# Designing a nanobody against Lipoprotein

Target, Lipoprotein: MKKWIVMGCIVLLAACAASESQLVQEGNWYQIGYQDAVTGHTQRSYKSLMELGSAKLGDYEQGYQKGLEQYCNPDVAYQIGLSGQYYEGICEGTEQAQRFRMEWQRGWNEYNQ

Starting nanobody, numbered sequentially along the chain: EVQLVESGGGLVQPGGSLRLSCAASGFTLSETWSSWVRQAPGKGLEWIGRIDKDGNPRYNPSLKSLVTISRDNSKNTLYLQMNSLRAEDTATYYCARSEKSGFFPFLLFRLMGYWGQGTTVTVSS

The predicted pose of the binder on its target:
């Protein structure tokens, strides 16, 4: 595997250090949207985003869609529910929605047993 | 800087036991929910269990008889005790933190400070 800048470490460190306020300061709305999706949260309203800063809504939406591709994987949905993470419905409307919901529910039922 | 560092992995014979540690720095473990997860080669992530802010553990039902999670607040360290290890327990083991009982099941988030780097356990004769 190539590891170029690999020092991908640098990219890695940037990701680890990036709080929401830092991402706003950097203007990295793509990453803000991405983090919302992969943590299972619904998209924020335009108004909510503008309260954080000069939001680039297109970048936010692109990041959010990218995060949905990772989050809405039925193969991990059982583990998400089993670990006690509530499902906010963000995968509804994707082609994997039904499978994700069924697997999430199965894990959630075991978490709550 | 927020950091989680797992240790204690290595080679162990079937039937053996192993205790993994996860040292946290930059935040206080007792103010978060903490989890152990693992990934066997070629397989998906498997949630092992978690410990809440008050120190109450909960486990994946299929692993519950084999593992114990504990936390030492004075050392800001999370532990995973594993007993009666089998070849199928060969995996990379990660500790993770979260704001609530859930965890982020994607390895990409260890770089965001939610997961450690992992420690590898190999169960082999």
């Amino acid at each position: 595997m190539k590891k170029w800048i690999v020092m991908g470490c640098i990219v890695l460190l940037a990701a680890c250090a990036a709080s929401e306020s830092q991402l706003v300061q950097e203007g990295n709305w793509y990453q803000i949207g991405y983090q919302d999706a992969v943590t299972g949260h619904t998209q924020r309203s335009y108004k909510s985003l503008m309260e954080l800063g000069s939001a680039k809504l297109g970048d936010y939406e692109q990041g959010y869609q990218k995060g949905l591709e990772q989050y809405c994987n039925p193969d991990v949905a059982y583990q998400i529910g089993l670990s006690g993470q509530y499902y906010e419905g963000i995968c509804e409307g994707t082609e994997q929605a039904q499978r994700f919901r069924m697997e999430w529910q199965r894990g959630w039922n075991e978490y709550n047993q | 800087e927020v950091q989680l560092v797992e240790s204690g992995g290595g080679l162990v014979q079937p039937g053996g036991s192993l205790r993994l540690s996860c040292a946290a720095s930059g935040f206080t473990l007792s103010e978060t929910w903490s989890s152990w997860v693992r990934q066997a080669p070629g397989k998906g992530l498997e949630w092992i269990g978690r410990i809440d802010k008050d120190g109450n553990p909960r486990y994946n039902p299929s692993l519950k008889s084999l593992v114990t999670i504990s936390r030492d607040n004075s050392k800001n360290t999370l532990y995973l005790q594993m007993n009666s290890l089998r070849a199928e327990d060969t995996a990379t083991y990660y500790c993770a933190r979260s704001e609530k009982s859930g965890f982020f099941p994607f390895l990409l988030f260890r770089l965001m400070g939610y997961w450690g780097q992992g420690t590898t356990v190999t169960v082999s004769s």

All structures and binding effects described here were inferred by computation, and none was measured.

## Binder side chains in CDR3 and CDR2

The first candidate put tryptophan in place of Arg110 and methionine in place of Gly113, both in the binder's CDR3. Predicted binding was weaker than for its parent, the starting design. Arg110 had only brushed target Cys16, and Gly113 had no steady partner. The candidate could not be placed reliably, so the contacts left the loss unexplained.

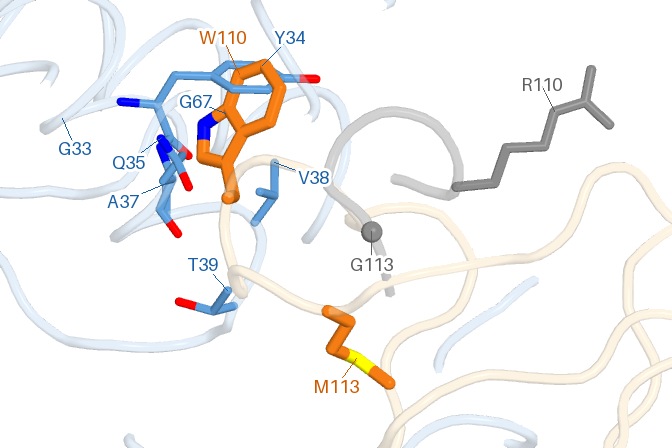
Tryptophan at 110 and methionine at 113, overlaid on the parent's pose near target Tyr34, Gln35 and Val38, with old side chains gray, new ones orange and target residues blue. These views use one predicted model apiece and draw its polar contacts as dashes; only those that persist from model to model count as bonds in the text.

With tyrosine in place of both Arg50 in CDR2 and Gly102 in CDR3, the nanobody was less likely to bind, by the model. Arg50 had lightly touched target Tyr111, while Gly102 lay against target Ser83, Gly84 and Gln85. Two rings may have crowded this region, but the new pose was too uncertain to tell.

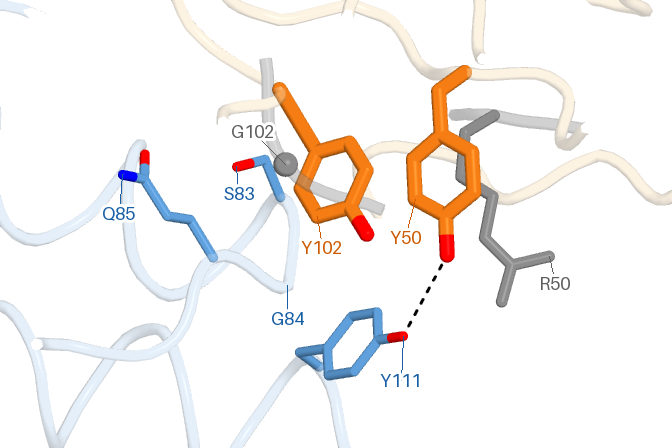
Tyrosines at binder positions 50 and 102, with target Ser83, Gly84, Gln85 and Tyr111.

Threonine in place of Phe109, together with tyrosine in place of Leu111, made a CDR3 pair that was computed to be unfavorable. Binder Phe109 had rested on target Val38, whereas binder Leu111 merely grazed target Cys16. Losing the ring's hydrophobic contact was a plausible cause, although neither swap was tested alone and no dependable pose emerged.

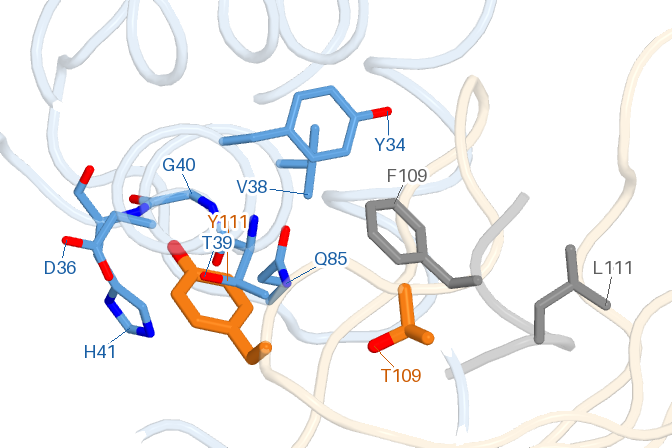
Threonine at 109 and tyrosine at 111, overlaid on the parent's pose near target Tyr34, Val38 and Thr39.

## Binder position 58 and the far end of CDR3

Tyrosine in place of Arg58, a single swap in CDR2, was expected to give a weaker binder. The arginine had lain against target Tyr111 and hydrogen-bonded to its backbone. The candidate's placement was uncertain, but a rigid ring probably could not reproduce what a long, flexible side chain with a donor at its tip had done.

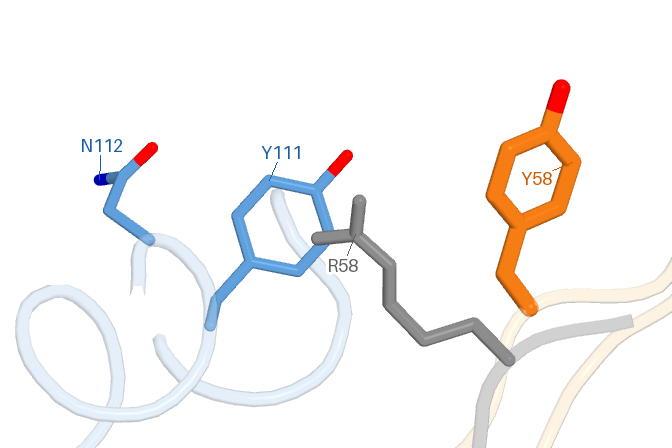
Tyrosine in place of binder Arg58, with target Tyr111 and Asn112.

The next candidate carried aspartate in place of Leu108 and glutamate in place of Gly113 in CDR3, and predicted binding was far weaker. Leu108 had made glancing contact with target Tyr34 and Gln70, and Gly113 had made no lasting contact. No reliable complex was obtained. Adding two negative charges to a largely hydrophobic stretch may have been costly.

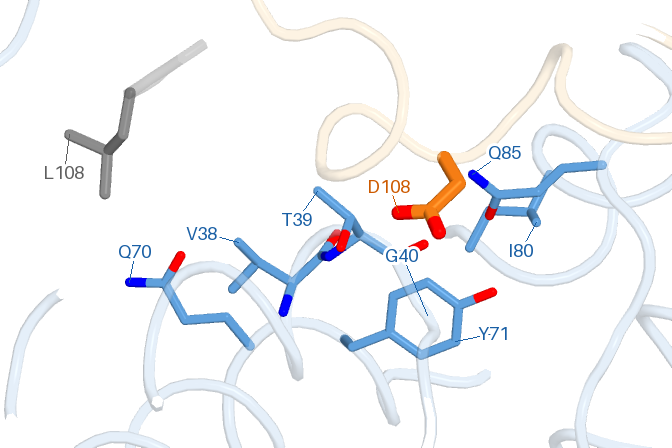
Aspartate at 108, overlaid on the parent's pose near target Val38, Gln70 and Tyr71.

Glutamine in place of Arg58 and methionine in place of Phe109 left the nanobody less likely to bind, by the model. The swaps removed the arginine bonded to target Tyr111 and the ring covering target Val38. Either loss could have mattered, and the new contacts could not be established.

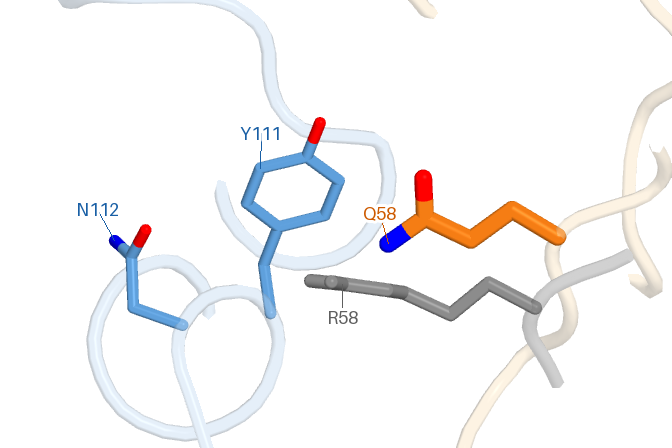
Glutamine in place of binder Arg58, with target Tyr111 and Asn112.

Lysine in place of Arg58 came with leucine in place of Met112 in CDR3. Predicted binding was stronger, and this candidate replaced the starting design as the parent. Lys58, long and positive like arginine, kept both the packing on target Tyr111 and the bond to its backbone. Met112 had leaned on target Gln35, while Leu112 only brushed target Ala17. These contacts did not explain the gain, and neither swap could be credited alone.

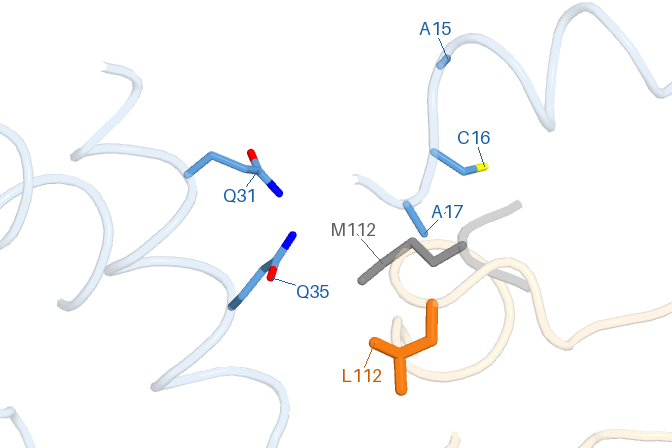
Leucine in place of binder Met112, with target Ala17, Gln31 and Gln35.

## Along CDR3 and back to CDR2

Glutamine in place of Phe106, midway along CDR3, left predicted binding about the same, and the swap was not kept. The ring had contacted target Gln70, Tyr71 and Val76. Glutamine retained only Val76, and binder Pro105 also lost target Ile80. The lost contacts were apparently not essential in this parent.

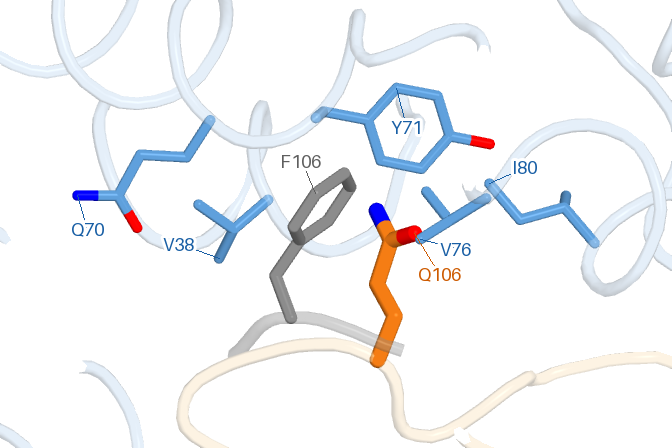
Glutamine in place of binder Phe106, with target Gln70, Tyr71 and Val76.

A candidate with aspartate in place of Arg50 and tyrosine in place of Phe106 was expected to be a weaker binder. In the parent, Arg50 hydrogen-bonded to target Tyr111 and Phe106 sat against target Gln70, Tyr71 and Val76. Neither replacement held a steady contact, the nanobody shifted, and its Pro105 left target Ile80. Since position 106 had tolerated glutamine, the charge reversal at 50 was a reasonable suspect, though tyrosine's extra hydroxyl could also have interfered.

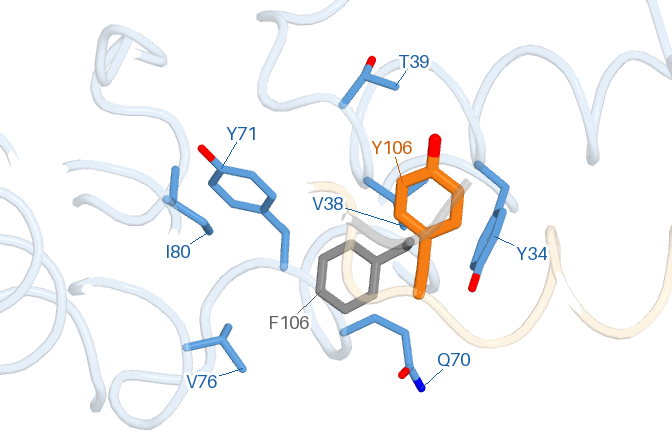
Tyrosine in place of binder Phe106, with target Gln70, Tyr71, Val76 and Ile80.

Asparagine in place of Lys58 and isoleucine in place of Leu111 were together computed to be strongly unfavorable. Binder Leu111 had only skimmed target Cys16, Ala17 and Ala18, while Lys58 had bonded to the backbone of target Tyr111. Asparagine may have been too short to make that bond, but there was no trustworthy pose in which to check.

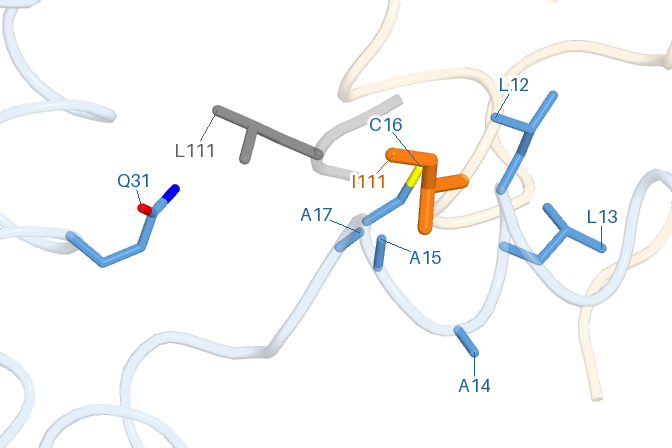
Isoleucine at binder position 111, overlaid on the parent's pose near target Ala15, Cys16 and Ala17.

With leucine in place of both Gly102 and Arg110 in CDR3, predicted binding was weaker. Leu102 kept glycine's light touch on target Ser83 and also grazed Gln85, while Leu110 lost a faint contact with target Ala15. As the pose moved, binder Phe103 took over target Ile80 from Pro105, and binder Phe106 came away from target Gln70 and Tyr71. Added bulk at 102 may have displaced the loop.

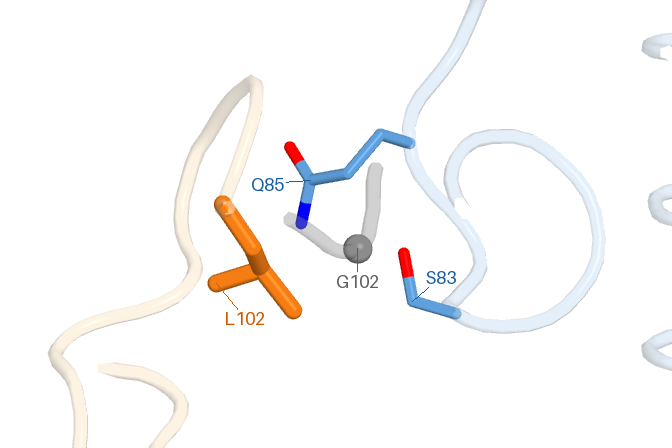
Leucine at 102 near target Ser83 and Gln85, with the parent overlaid on the new pose.

## CDR3 facing target Tyr111 and Tyr34

Glutamate in place of Ser101 in CDR3 made the nanobody far more likely to bind, by the model, and this candidate became the parent. Serine had only brushed target Ser83, Gly84 and Gln85. Glutamate reached target Tyr111, lying against it and forming a hydrogen bond, and the backbone of binder Phe103 gained a bond to target Gln85. A carboxylate is a good acceptor for a tyrosine hydroxyl, and this added anchor probably steadied the neighboring loop.

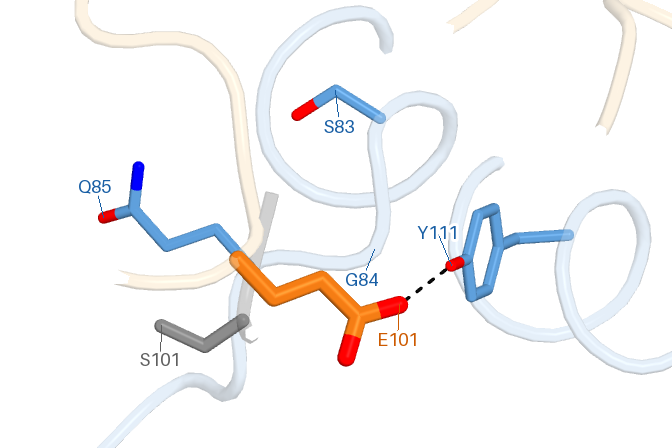
Glutamate in place of binder Ser101, with target Ser83, Gly84, Gln85 and Tyr111.

Asparagine in place of Arg50, combined with aspartate in place of Glu101, gave far weaker predicted binding. Asp101 still bonded to target Tyr111 and packed against it and Gly84, but Asn50 lost arginine's bond to that tyrosine. The shifted binder gained contacts with target Gln79 and Ser83, while its Phe103 and Phe104 lost their hold on target Gln85 and its Pro61 left target Glu110. The shorter side chains may have drawn the interface into a poorer arrangement.

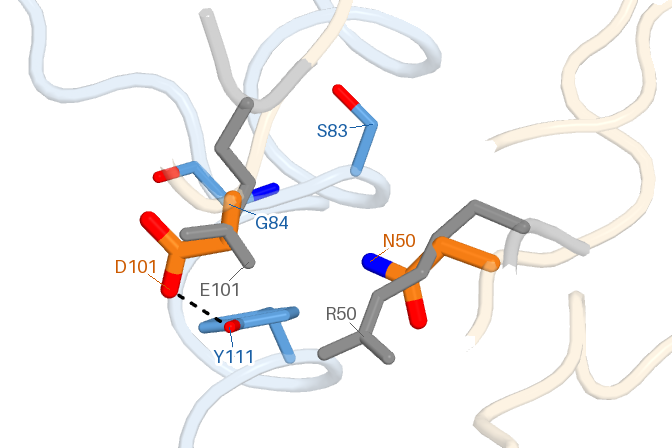
Asparagine at 50 and aspartate at 101, with target Ser83, Gly84 and Tyr111.

Tryptophan in place of Leu108 in CDR3 was computed to be unfavorable. In this parent, leucine fitted against Tyr34 and Gln35 on a target helix. Tryptophan found no stable partner, and binder Phe109 lost target Val38 and Thr39. The nanobody moved, picking up contacts with target Gln79, Leu82 and Ser83 that did not compensate. The indole was probably too large for leucine's space.

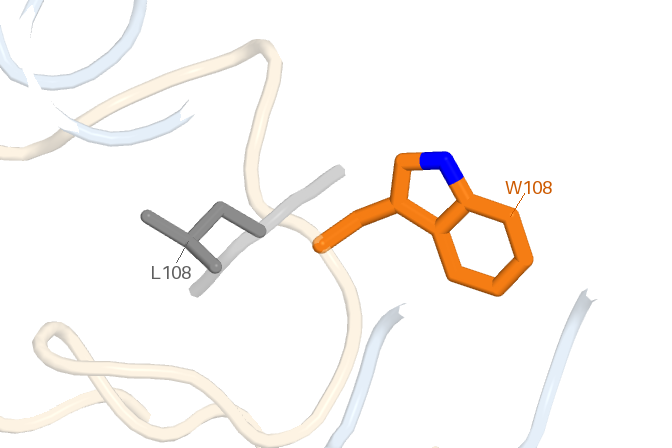
Tryptophan at 108, with the parent overlaid on the new pose and no target residue near enough to draw.

## Binder Gly102 and the loop beyond it

With serine in place of Gly102, the candidate was expected to be a far weaker binder. Glycine had lightly touched target Ser83, Gly84 and Gln85, but serine grazed only Gln85. In the altered pose, binder Phe103 and Phe104 lost their contacts with target Gln85, and Phe106 lost target Tyr71. Such disruption from a small side chain suggested that the loop needed glycine's compactness or backbone freedom.

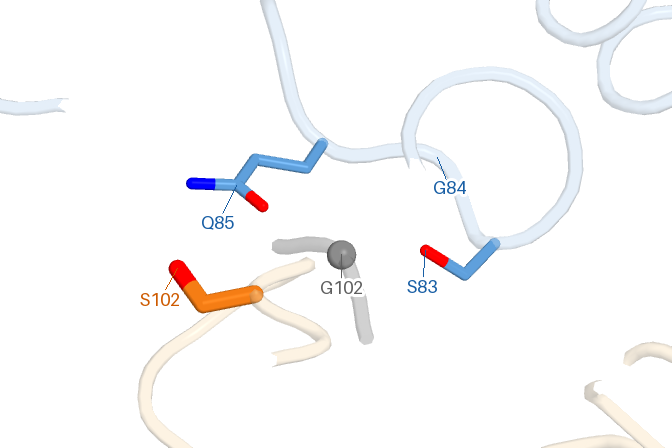
Serine in place of binder Gly102, with target Ser83, Gly84 and Gln85.

Tyrosine in place of Gly102 made predicted binding far weaker. The ring achieved only a faint touch on target Gln85. The binder moved so that its Asn60 met target Leu82, while Pro105 lost target Ile80 and Phe109 lost target Val38. The disturbance thus seemed to spread well along CDR3.

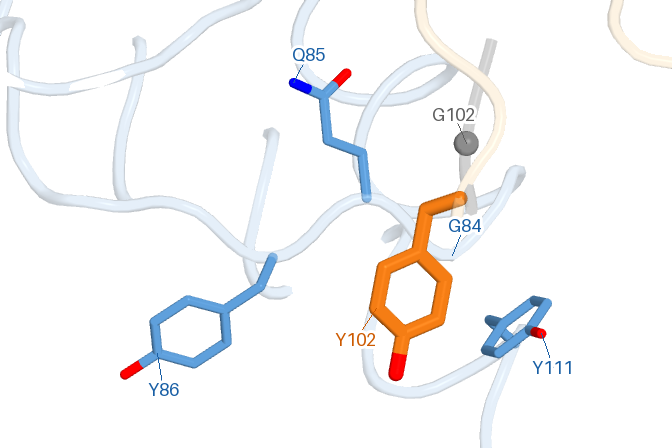
Tyrosine at 102 near target Gly84, Gln85 and Tyr86, with the parent overlaid on the new pose.

Aspartate in place of Gly102 was computed to be highly unfavorable. It only skimmed target Gly84 and Gln85. The displaced binder again brought Asn60 onto target Leu82, but Glu101 lost its bond and packing with target Tyr111, and Phe104 left target Gln85. Repulsion between adjacent acids was possible, although the serine and tyrosine results pointed to the loss of glycine itself.

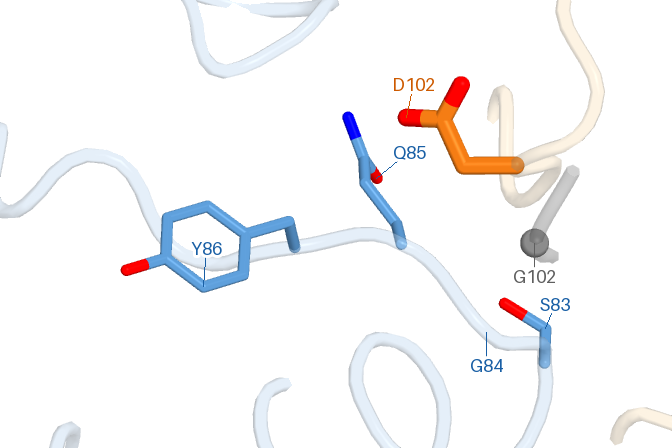
Aspartate in place of binder Gly102, with target Ser83, Gly84, Gln85 and Tyr86.

A candidate with leucine in place of Phe103 and arginine in place of Phe106 was far less likely to bind, by the model. Phe103's backbone had bonded to target Ser83 and Gln85, whereas Leu103 scarcely reached Gln85. Arg106 lay on target Thr39, away from the ring's former site at Gln70, Tyr71 and Val76. Binder Phe104 and Pro61 also lost contacts as the pose changed. A charge may have suited that largely nonpolar site poorly, but the swaps were not separated.

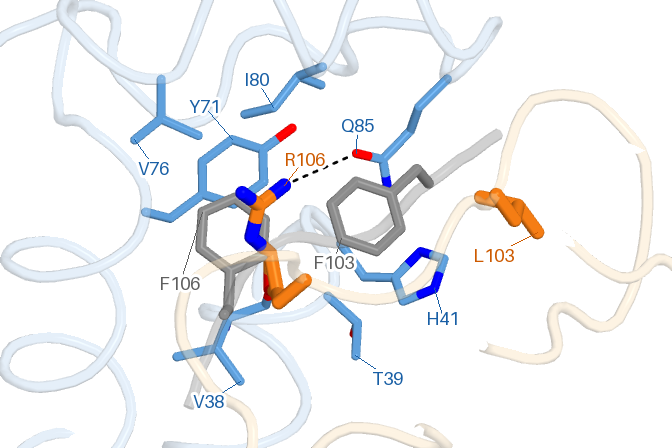
Leucine at 103 and arginine at 106 near target Thr39, Val76 and Gln85, with the parent overlaid on the new pose.

Asparagine in place of Gly102 and histidine in place of Leu108 were expected to give a much weaker binder. Asn102 just brushed target Gly84, and His108 traded leucine's contacts with target Tyr34 and Gln35 for Val38. The repositioned binder gained contacts at target Gln79 and Leu82, but Glu101 lost target Tyr111 and Pro61 lost target Glu110. This fitted the other Gly102 results, leaving histidine's share unknown.

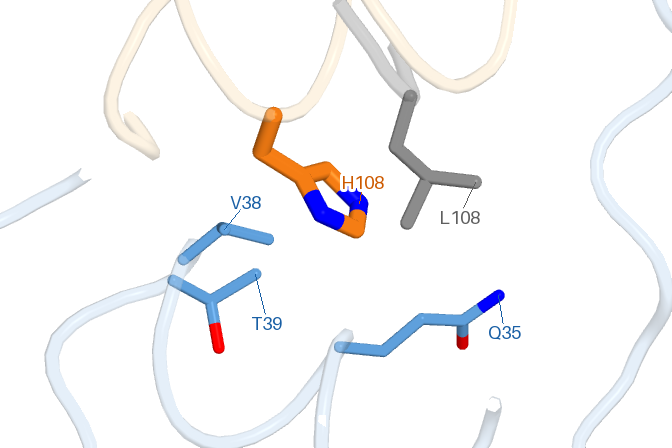
Histidine at 108 near target Gln35, Val38 and Thr39, with the parent overlaid on the new pose.

## The whole interface

The best design carried lysine in place of Arg58, glutamate in place of Ser101 and leucine in place of Met112. Its predicted binding was far stronger than the starting design's, and its interface was modelled with moderate confidence.

Final sequence: EVQLVESGGGLVQPGGSLRLSCAASGFTLSETWSSWVRQAPGKGLEWIGRIDKDGNPKYNPSLKSLVTISRDNSKNTLYLQMNSLRAEDTATYYCARSEKEGFFPFLLFRLLGYWGQGTTVTVSS

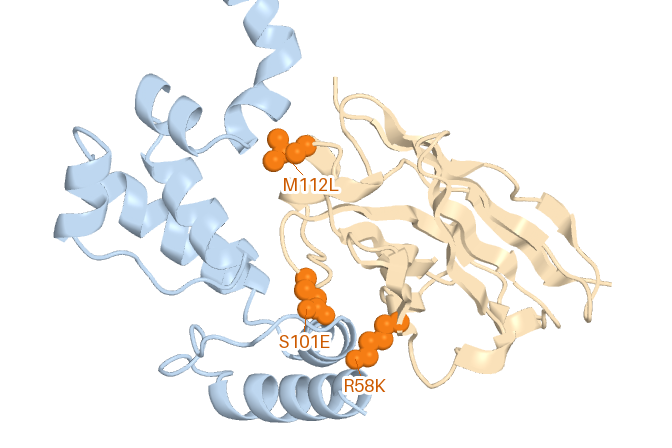
The final complex, with the target pale blue, the binder pale orange and side chains that differ from the start as orange spheres.

The predictions favored surrounding target Tyr111 with long side chains able to hydrogen-bond: binder Arg50, lysine or arginine at 58, and Glu101, the only gain traced to a single swap. Binder Trp47 packed against the same tyrosine and target Leu82 and Ser83, but was never varied.

In CDR3, they favored glycine at 102, beside the Phe103 backbone that bonded to target Ser83 and Gln85. Hydrophobic binder residues carried much of the remaining interface: Phe104 on target Thr39 and Gln85, Pro105 on Ile80, Leu108 on Tyr34 and Gln35, Phe109 on Val38 and Thr39, and Leu112 on Ala14. Position 106, facing target Val76, accepted phenylalanine or glutamine when the two were compared.

Single swaps argued against a side chain at binder position 102, tyrosine at 58 and tryptophan at 108. Less directly, because the swaps came in pairs, the predictions also disfavored shorter polar residues at 50 and 58, a charge at 106 or 108, and removing the ring at 109.